User: The target is a DUF4440 domain-containing protein: MTAEIELMEERRWQAMIDKDIDALNALLHAQMRYTHSNATVDTKDSYITAIKNKVFDYRNVETKDTEIQLIGENDLGLVNGQALISVLAGGRELTLDCRYTCLWKHTDNGWQFLAWHNTPLPK

The starting minibinder is: NDDLNEEVDYSPEELEKIQDMVGALMDAAEEGVLDLYAVLDELMKKYGVKSRHARHLTMAGVSPF

Folding the sequences together gives this model.
Amino acid sequence: MTAEIELMEERRWQAMIDKDIDALNALLHAQMRYTHSNATVDTKDSYITAIKNKVFDYRNVETKDTEIQLIGENDLGLVNGQALISVLAGGRELTLDCRYTCLWKHTDNGWQFLAWHNTPLPK
Amino acid sequence: NDDLNEEVDYSPEELEKIQDMVGALMDAAEEGVLDLYAVLDELMKKYGVKSRHARHLTMAGVSPF
């Protein structure tokens, strides 16, 4: 476990909620792939476009059971956890409770977010 | 041009159309429609939206998690 990746996770969620485009540009890796729960895949730039234009309007995130593992040559942070995500999209307030896996890559510019996948919990 | 490797600026009018299409796709999904891309292509024709970037953004907006 590393406190740096915990901090980066908190910063990413907050940047999404605040629509902090400068923070997102710093936190997201240029080669990021964000796989949505309907299998649509965003790049860094298409994801930021969606947030900037409020097509995804993230309102709140609550996480639990977060596990962080350093792998490779300690340059990859593998995160597994549960997230309850609230978002406004299509004029509707939506929530998803999911198990997620994501990756952080250590770079010359610090830790950057590389990948996202989730599986919704059954209701 | 629908290059997902660049940020795209949308007009307020285009964003309203995209949000309307997202909502309509959510309705179709709730009704059990299986081919949401076919519905999206019809919606894009109706709204006069031709950009493949907007097509992608709309489908991503249906499930923004």

Advisor: Every structure and effect here is a computed prediction, with no binding measurements behind it.

User: How does a binder with histidine in place of Asn5, serine in place of Tyr10 and histidine in place of Phe65 fare against the starting design?

Advisor: It is predicted to fare far worse. Originally, binder Phe65 nestles among target Ile85, Val87, Leu94, Thr95 and Leu96, Tyr10 rests on target Thr49, and Asn5 makes only glancing contact. The variant cannot be placed reliably, and no single mutation can be blamed. The starting design remains the parent.

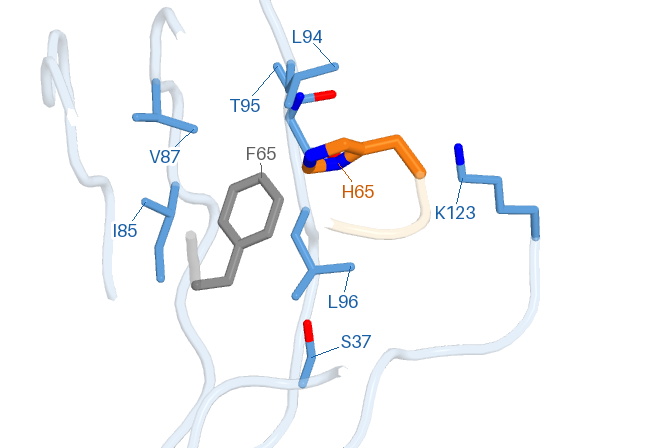
Histidine in place of Phe65, overlaid on the parent's pose near target Ile85, Val87 and Leu96, with the old side chain gray, the new orange and the target blue. These views use one predicted model apiece and draw its polar contacts as dashes; only those that persist from model to model count as bonds in the text.

User: How does predicted affinity change with leucine in place of Phe65?

Advisor: It holds about steady. Leucine leaves the hydrophobic cluster, trading backbone hydrogen bonds with target His36, Ser37 and Asn118 for one with target Lys123. The aromatic ring thus seems dispensable, but the parent stays.

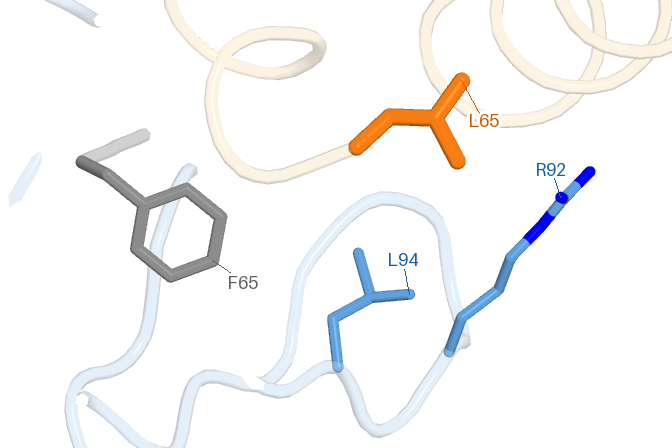
Leucine in place of Phe65 near target Arg92 and Leu94, with the parent overlaid on the new pose.

User: Does valine in place of Leu57 gain or lose affinity?

Advisor: It loses predicted affinity. Valine still meets target Ala50 and Val55, but binder Leu4 and Tyr10 slip off target Ser46 and Thr49. A shorter, beta-branched side chain may seat the third helix differently.

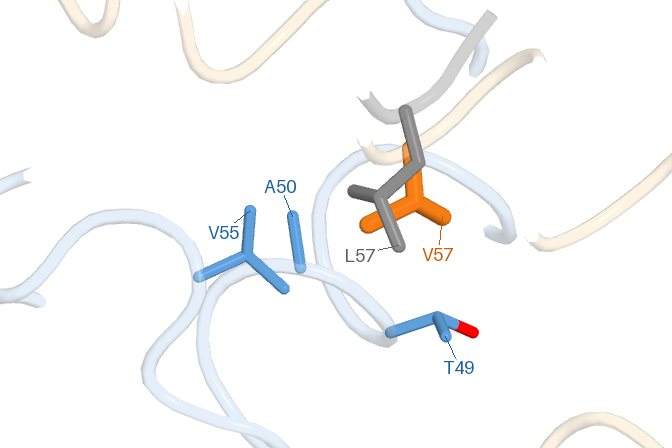
Valine in place of Leu57, beside target Thr49, Ala50 and Val55.

User: What happens to binding with valine in place of Leu15?

Advisor: Binding is predicted to improve, and this becomes the parent. In the first helix, valine only grazes target Asn53, which leucine leaned on. Binder Val8 gains a backbone hydrogen bond to that asparagine, and Glu7 reaches target Asn25 and Ile48. The smaller residue may let the N-terminal loop settle closer.

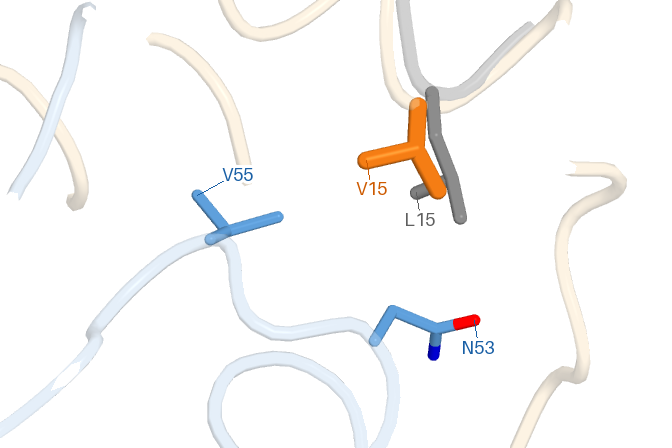
Valine in place of Leu15, near target Asn53 and Val55.

User: Is binding enhanced by methionine in place of Pro64?

Advisor: No, predicted binding is diminished. In the binder's tail, methionine keeps contact with target Phe56 and Val87 and reaches Ala89, but the backbone hydrogen bond to target Tyr58 disappears. Proline's rigid ring may help position that backbone.

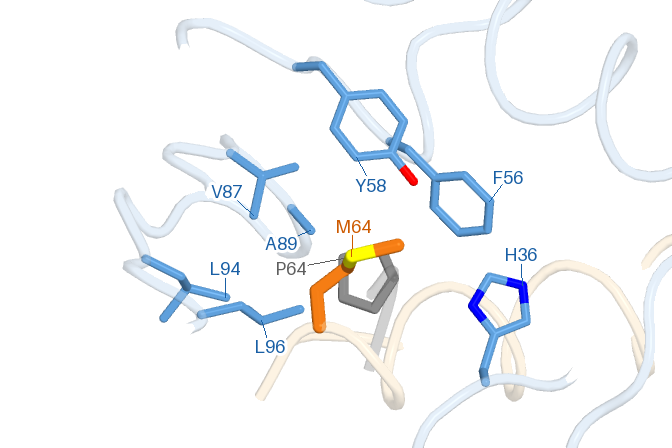
Methionine in place of Pro64, among target Phe56, Tyr58, Val87 and Ala89.

User: Is affinity lost with glutamate in place of Asp27, phenylalanine in place of Tyr37 and arginine in place of Phe65?

Advisor: Yes, predicted affinity drops sharply. In the parent, Asp27 forms a salt bridge with target Arg92, Tyr37 skims target Thr40, and Phe65 occupies the hydrophobic cluster. Burying a charge there could be costly, but with combined mutations and no dependable pose, that is conjecture.

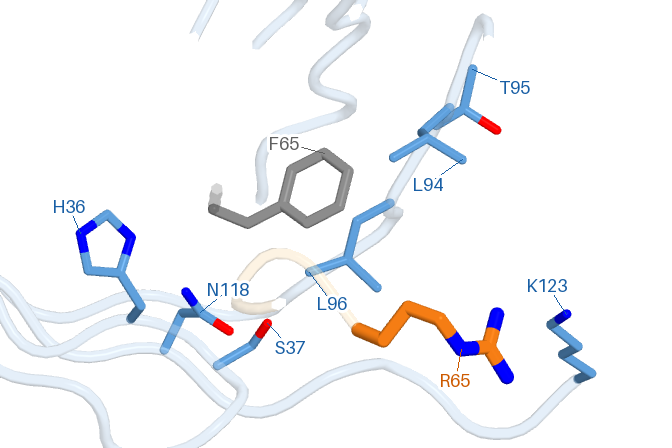
Arginine in place of Phe65, overlaid on the parent's pose near target Leu94, Leu96 and Asn118.

User: How does isoleucine in place of Val22 fare against the parent?

Advisor: It fares far worse in the prediction. This first-helix residue now touches target Ala89 as well as Gly90, while binder Leu4 loses target Ser46 and Glu7 loses target Asn25. The local contacts don't explain so large a drop.

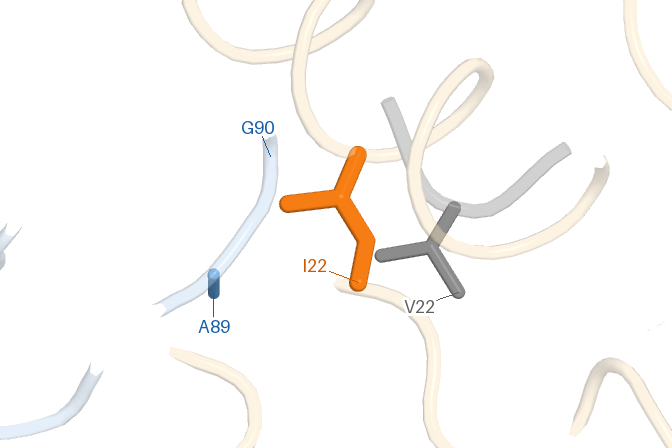
Isoleucine in place of Val22, beside target Ala89 and Gly90.

User: Describe the affinity change with lysine in place of Asn5, serine in place of Tyr37 and isoleucine in place of Leu57.

Advisor: Predicted affinity falls. Lysine stays peripheral, serine gives up tyrosine's faint contact with target Thr40, and isoleucine touches target Thr49 in addition to Ala50 and Val55. These contacts reveal no clear cause.

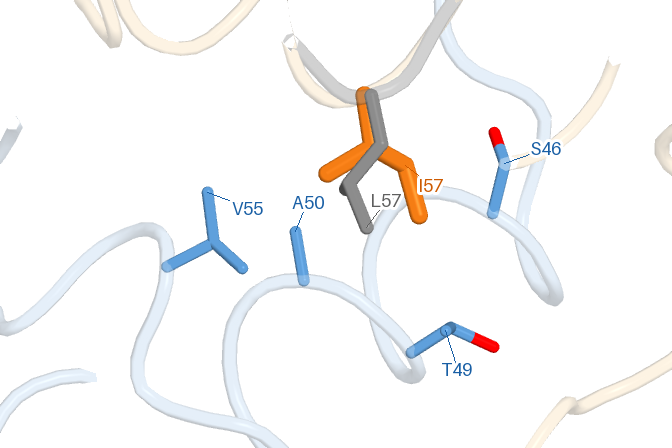
Isoleucine in place of Leu57, near target Thr49, Ala50 and Val55.

User: Tell me whether alanine in place of Glu6 gains or loses affinity.

Advisor: It loses affinity, as modelled. Either residue in this binder loop merely brushes target Asp45 and Thr49, so the contacts leave the loss unexplained.

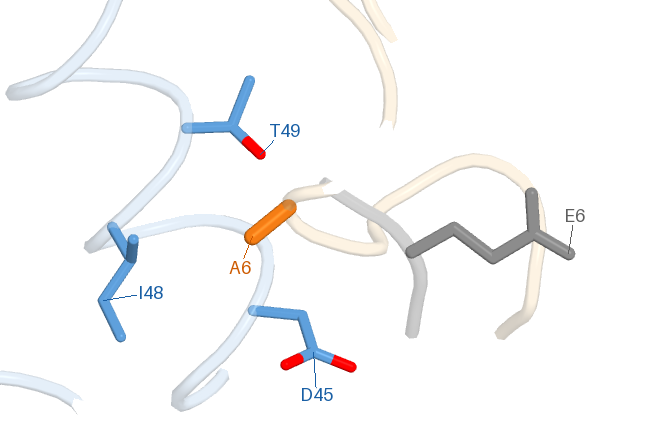
Alanine in place of Glu6 near target Asp45 and Thr49, with the parent overlaid on the new pose.

User: What happens with alanine in place of Leu4, isoleucine in place of Glu6 and leucine in place of Val8?

Advisor: Predicted binding deteriorates greatly. Ala4 loses leucine's contact with target Ser46 and its backbone hydrogen bond to target Thr43. Binder Ile6 remains marginal, while Leu8 lies against target Thr49 but no longer hydrogen-bonds to it. Together the mutations may loosen the N-terminal loop.

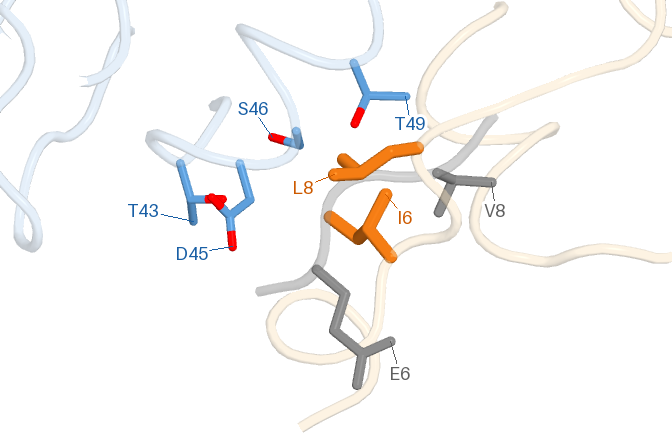
Leucine in place of Val8 and isoleucine in place of Glu6, near target Thr43, Ser46 and Thr49.

User: Is binding enhanced by isoleucine in place of Gln19, isoleucine in place of Val22 and alanine in place of Phe65?

Advisor: Yes, predicted binding is enhanced, and this becomes the parent. Ile19 exchanges glutamine's hydrogen bonds to the target backbone for nonpolar contact with target Gly90, which binder Ile22 also touches. Ala65 keeps only target Leu96 from the cluster, yet retains backbone hydrogen bonds to target Tyr34, Trp116 and Asn118. No mutation earns individual credit, and since Ile22 alone does badly, context appears to matter.

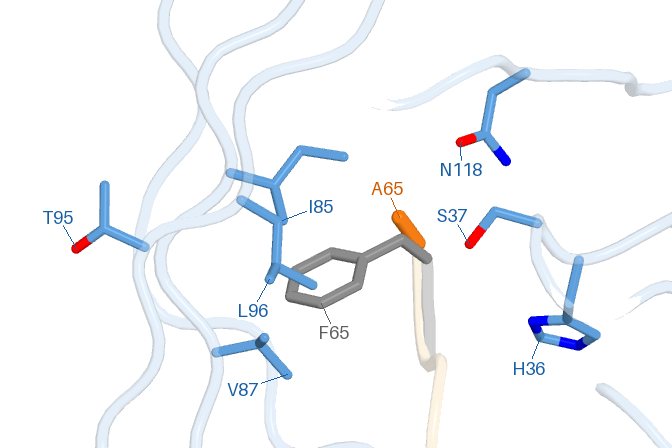
Alanine in place of Phe65, near target Ile85, Val87, Leu96 and Asn118.

User: Does isoleucine in place of Ala60 cost affinity?

Advisor: Yes, much predicted affinity is lost. On the third helix, alanine fits against target Thr40 and Phe56. Isoleucine adds target His36, but binder His56 stops pressing on target Val41 and Pro64 loses target Leu94. The extra bulk may wedge the surfaces apart.

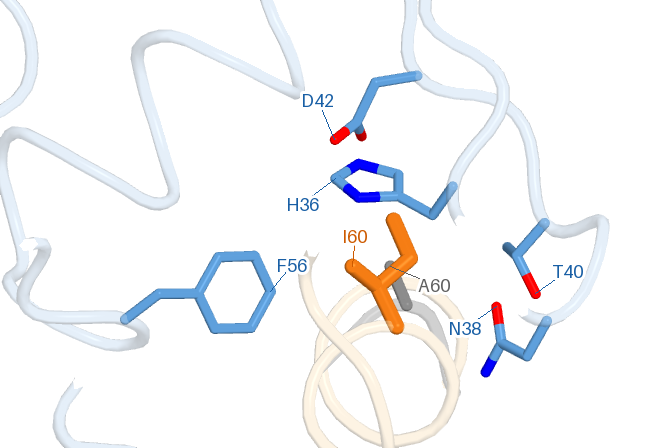
Isoleucine in place of Ala60, beside target His36, Thr40 and Phe56.

User: How does the design fare with threonine in place of Tyr10, tyrosine in place of Gly23 and leucine in place of Ala60?

Advisor: It is predicted to fare far worse, and no trustworthy pose emerges. The parent's Tyr10 lies on target Thr49 and Asn53, and Gly23 hydrogen-bonds to target Arg92. Crowding at binder position 60 would fit the isoleucine result, though this design doesn't isolate it.

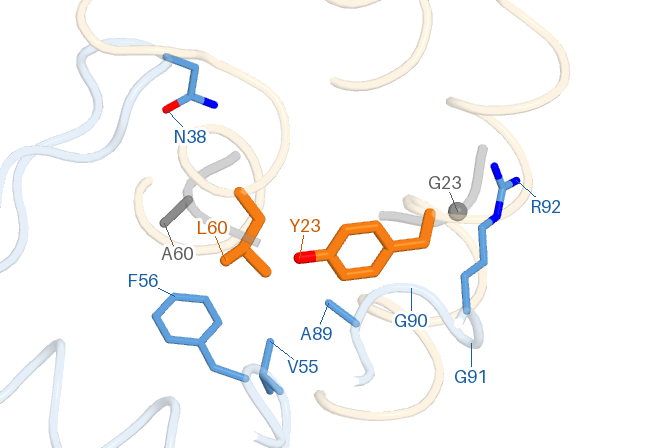
Leucine in place of Ala60 and tyrosine in place of Gly23, overlaid on the parent's pose near target Phe56 and Arg92.

User: Describe the affinity change with tryptophan in place of Ile18.

Advisor: Predicted affinity falls steeply. Both side chains reach target Val55 from the first helix, but with tryptophan, binder Leu4 loses target Thr43 and Ser46. Accommodating the large ring may shift the binder and dislodge its loop.

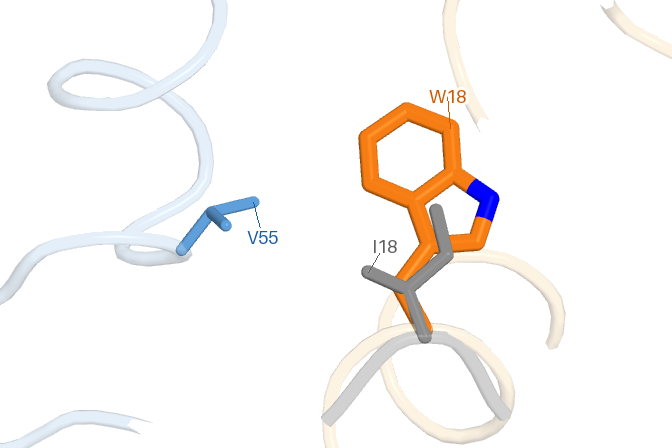
Tryptophan in place of Ile18, beside target Val55.

User: Is affinity gained or lost with tyrosine in place of Glu7, phenylalanine in place of Val8 and isoleucine in place of Pro64?

Advisor: A large loss is predicted. In the parent, Glu7 pairs with target Lys52, Val8 hydrogen-bonds to target Thr49, and Pro64 sits among target Phe56, Val87 and Leu94. Both ends of the binder may be disturbed, but its placement is too uncertain to tell.

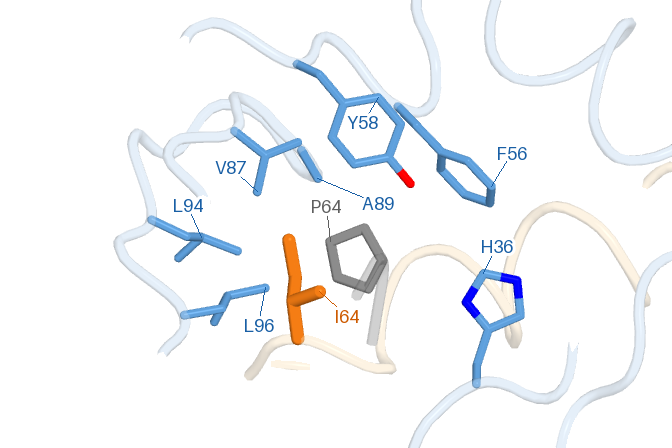
Isoleucine in place of Pro64, overlaid on the parent's pose near target Phe56, Tyr58 and Val87.

User: What happens to binding with isoleucine in place of Glu7?

Advisor: Binding is expected to improve, and this becomes the parent. Glutamate forms a salt bridge with target Lys52 but sits near negatively charged target Asp45. Isoleucine keeps contact with target Asp45 and Ile48, and binder Leu4 gains a backbone hydrogen bond with target Ser46. Relieving the repulsion plausibly outweighs losing the bridge.

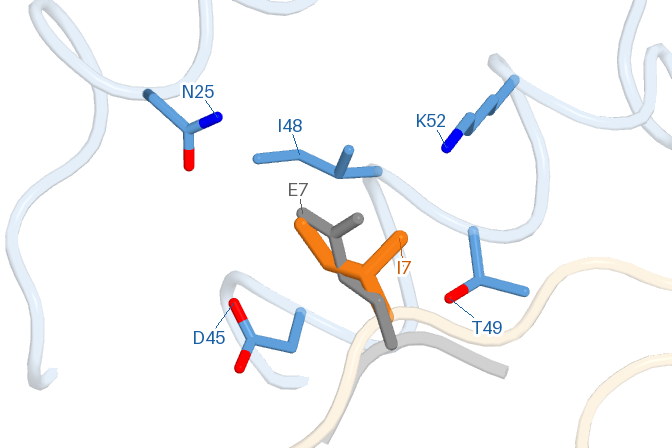
Isoleucine in place of Glu7, near target Asp45, Ile48 and Lys52.

User: Is binding enhanced by leucine in place of Val15?

Advisor: No, predicted binding is greatly diminished. Valine rests on target Asn53 in this parent, whereas leucine finds no stable contact, and binder Met26 loses target Gly90. This reversal again suggests that the smaller residue fits better.

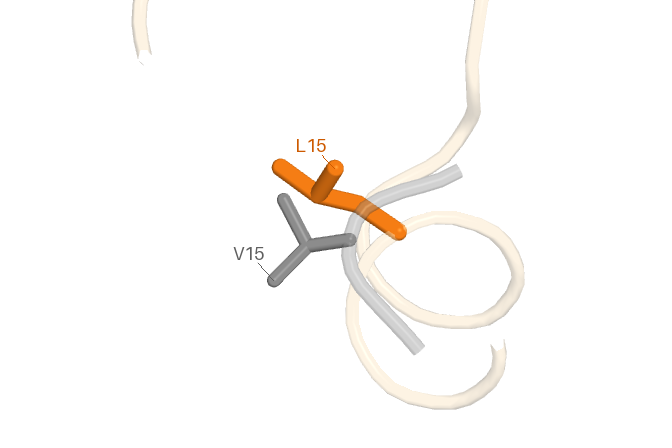
Leucine in place of Val15, with the parent overlaid on the new pose and no target residue close enough to draw.

User: Is affinity lost with asparagine in place of Ile7, asparagine in place of His53 and aspartate in place of Pro64?

Advisor: Yes, the predicted loss is large, with no credible pose. The parent's Ile7 meets target Ile48, His53 meets target Thr49, and Pro64 occupies the hydrophobic patch. Aspartate probably suits that patch poorly, though the other mutations may contribute.

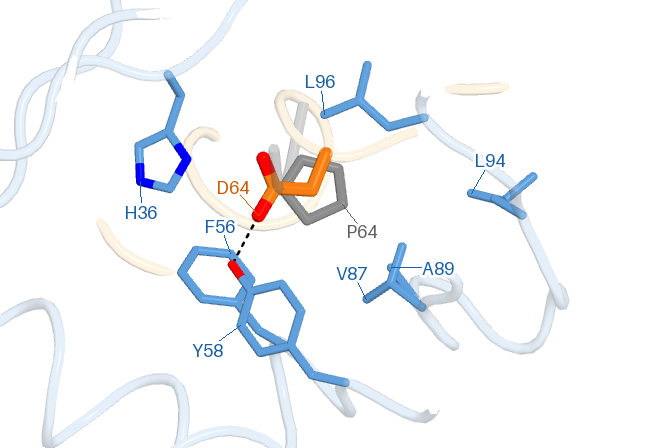
Aspartate in place of Pro64, among target Phe56, Val87, Leu94 and Leu96.

User: How does the design fare with serine in place of Asp27, valine in place of Ser63 and alanine in place of Pro64?

Advisor: It is predicted to fare worse. Ser27 reduces the salt bridge with target Arg92 to a hydrogen bond, and Val63 lacks the hydroxyl that bonds to target Ser37. Ala64 keeps target Phe56 and Tyr58 but loses Val87, Leu94 and Leu96. Any of these could matter.

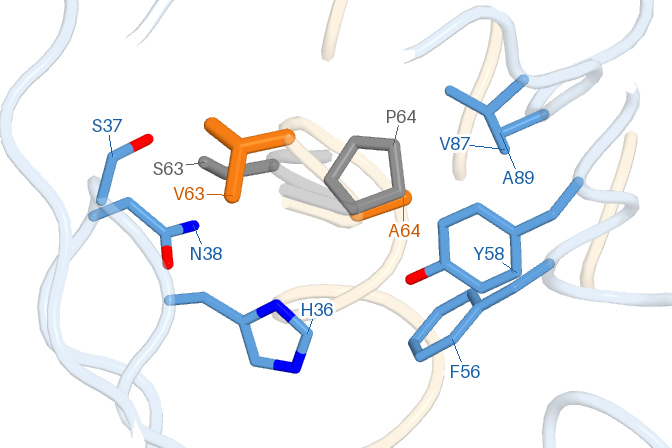
Alanine in place of Pro64 and valine in place of Ser63, near target His36, Ser37 and Phe56.

User: Which design is best overall?

Advisor: The design carrying Ile7, Val15, Ile19, Ile22 and Ala65 is predicted to bind far better than the start, with a confidently modelled interface. Its sequence is: NDDLNEIVDYSPEEVEKIIDMIGALMDAAEEGVLDLYAVLDELMKKYGVKSRHARHLTMAGVSPA

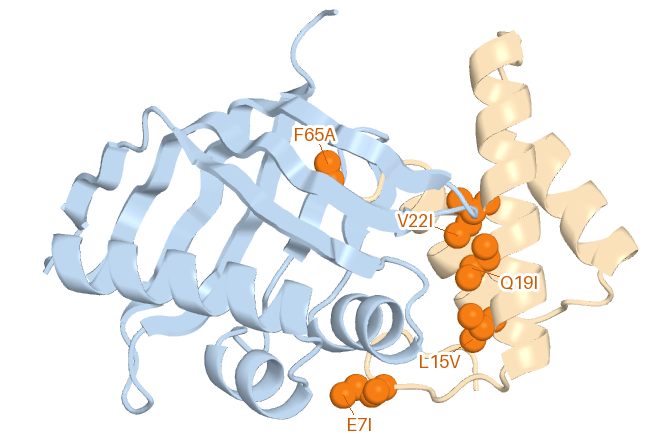
The final complex, with the target pale blue, the binder pale orange and side chains that differ from the start as orange spheres.

User: What does this target want from a binder?

Advisor: The predictions favor an N-terminal loop held along the target from Thr43 to Asn53 by binder Leu4, Val8 and Tyr10, with uncharged isoleucine at position 7 beside target Asp45.

In the binder's helices, they favor compact Val15, aliphatic Ile18 and Leu57 against target Val55, and small Ala60 against target Thr40 and Phe56. Acidic Asp27 and Glu30 pair with target Arg92, though neither is tested alone. Binder Ile19 and Ile22, on target Gly90, are supported only together with Ala65.

In the tail, they favor Ser63 bonding to target Ser37 and Pro64 on the hydrophobic patch, while position 65 can make its backbone hydrogen bonds without a ring. They disfavor extra bulk at binder positions 15, 18 and 60, valine at 57 and replacing Pro64. Charge at 64 or 65 also looks unfavorable, though that evidence comes only from combined mutations.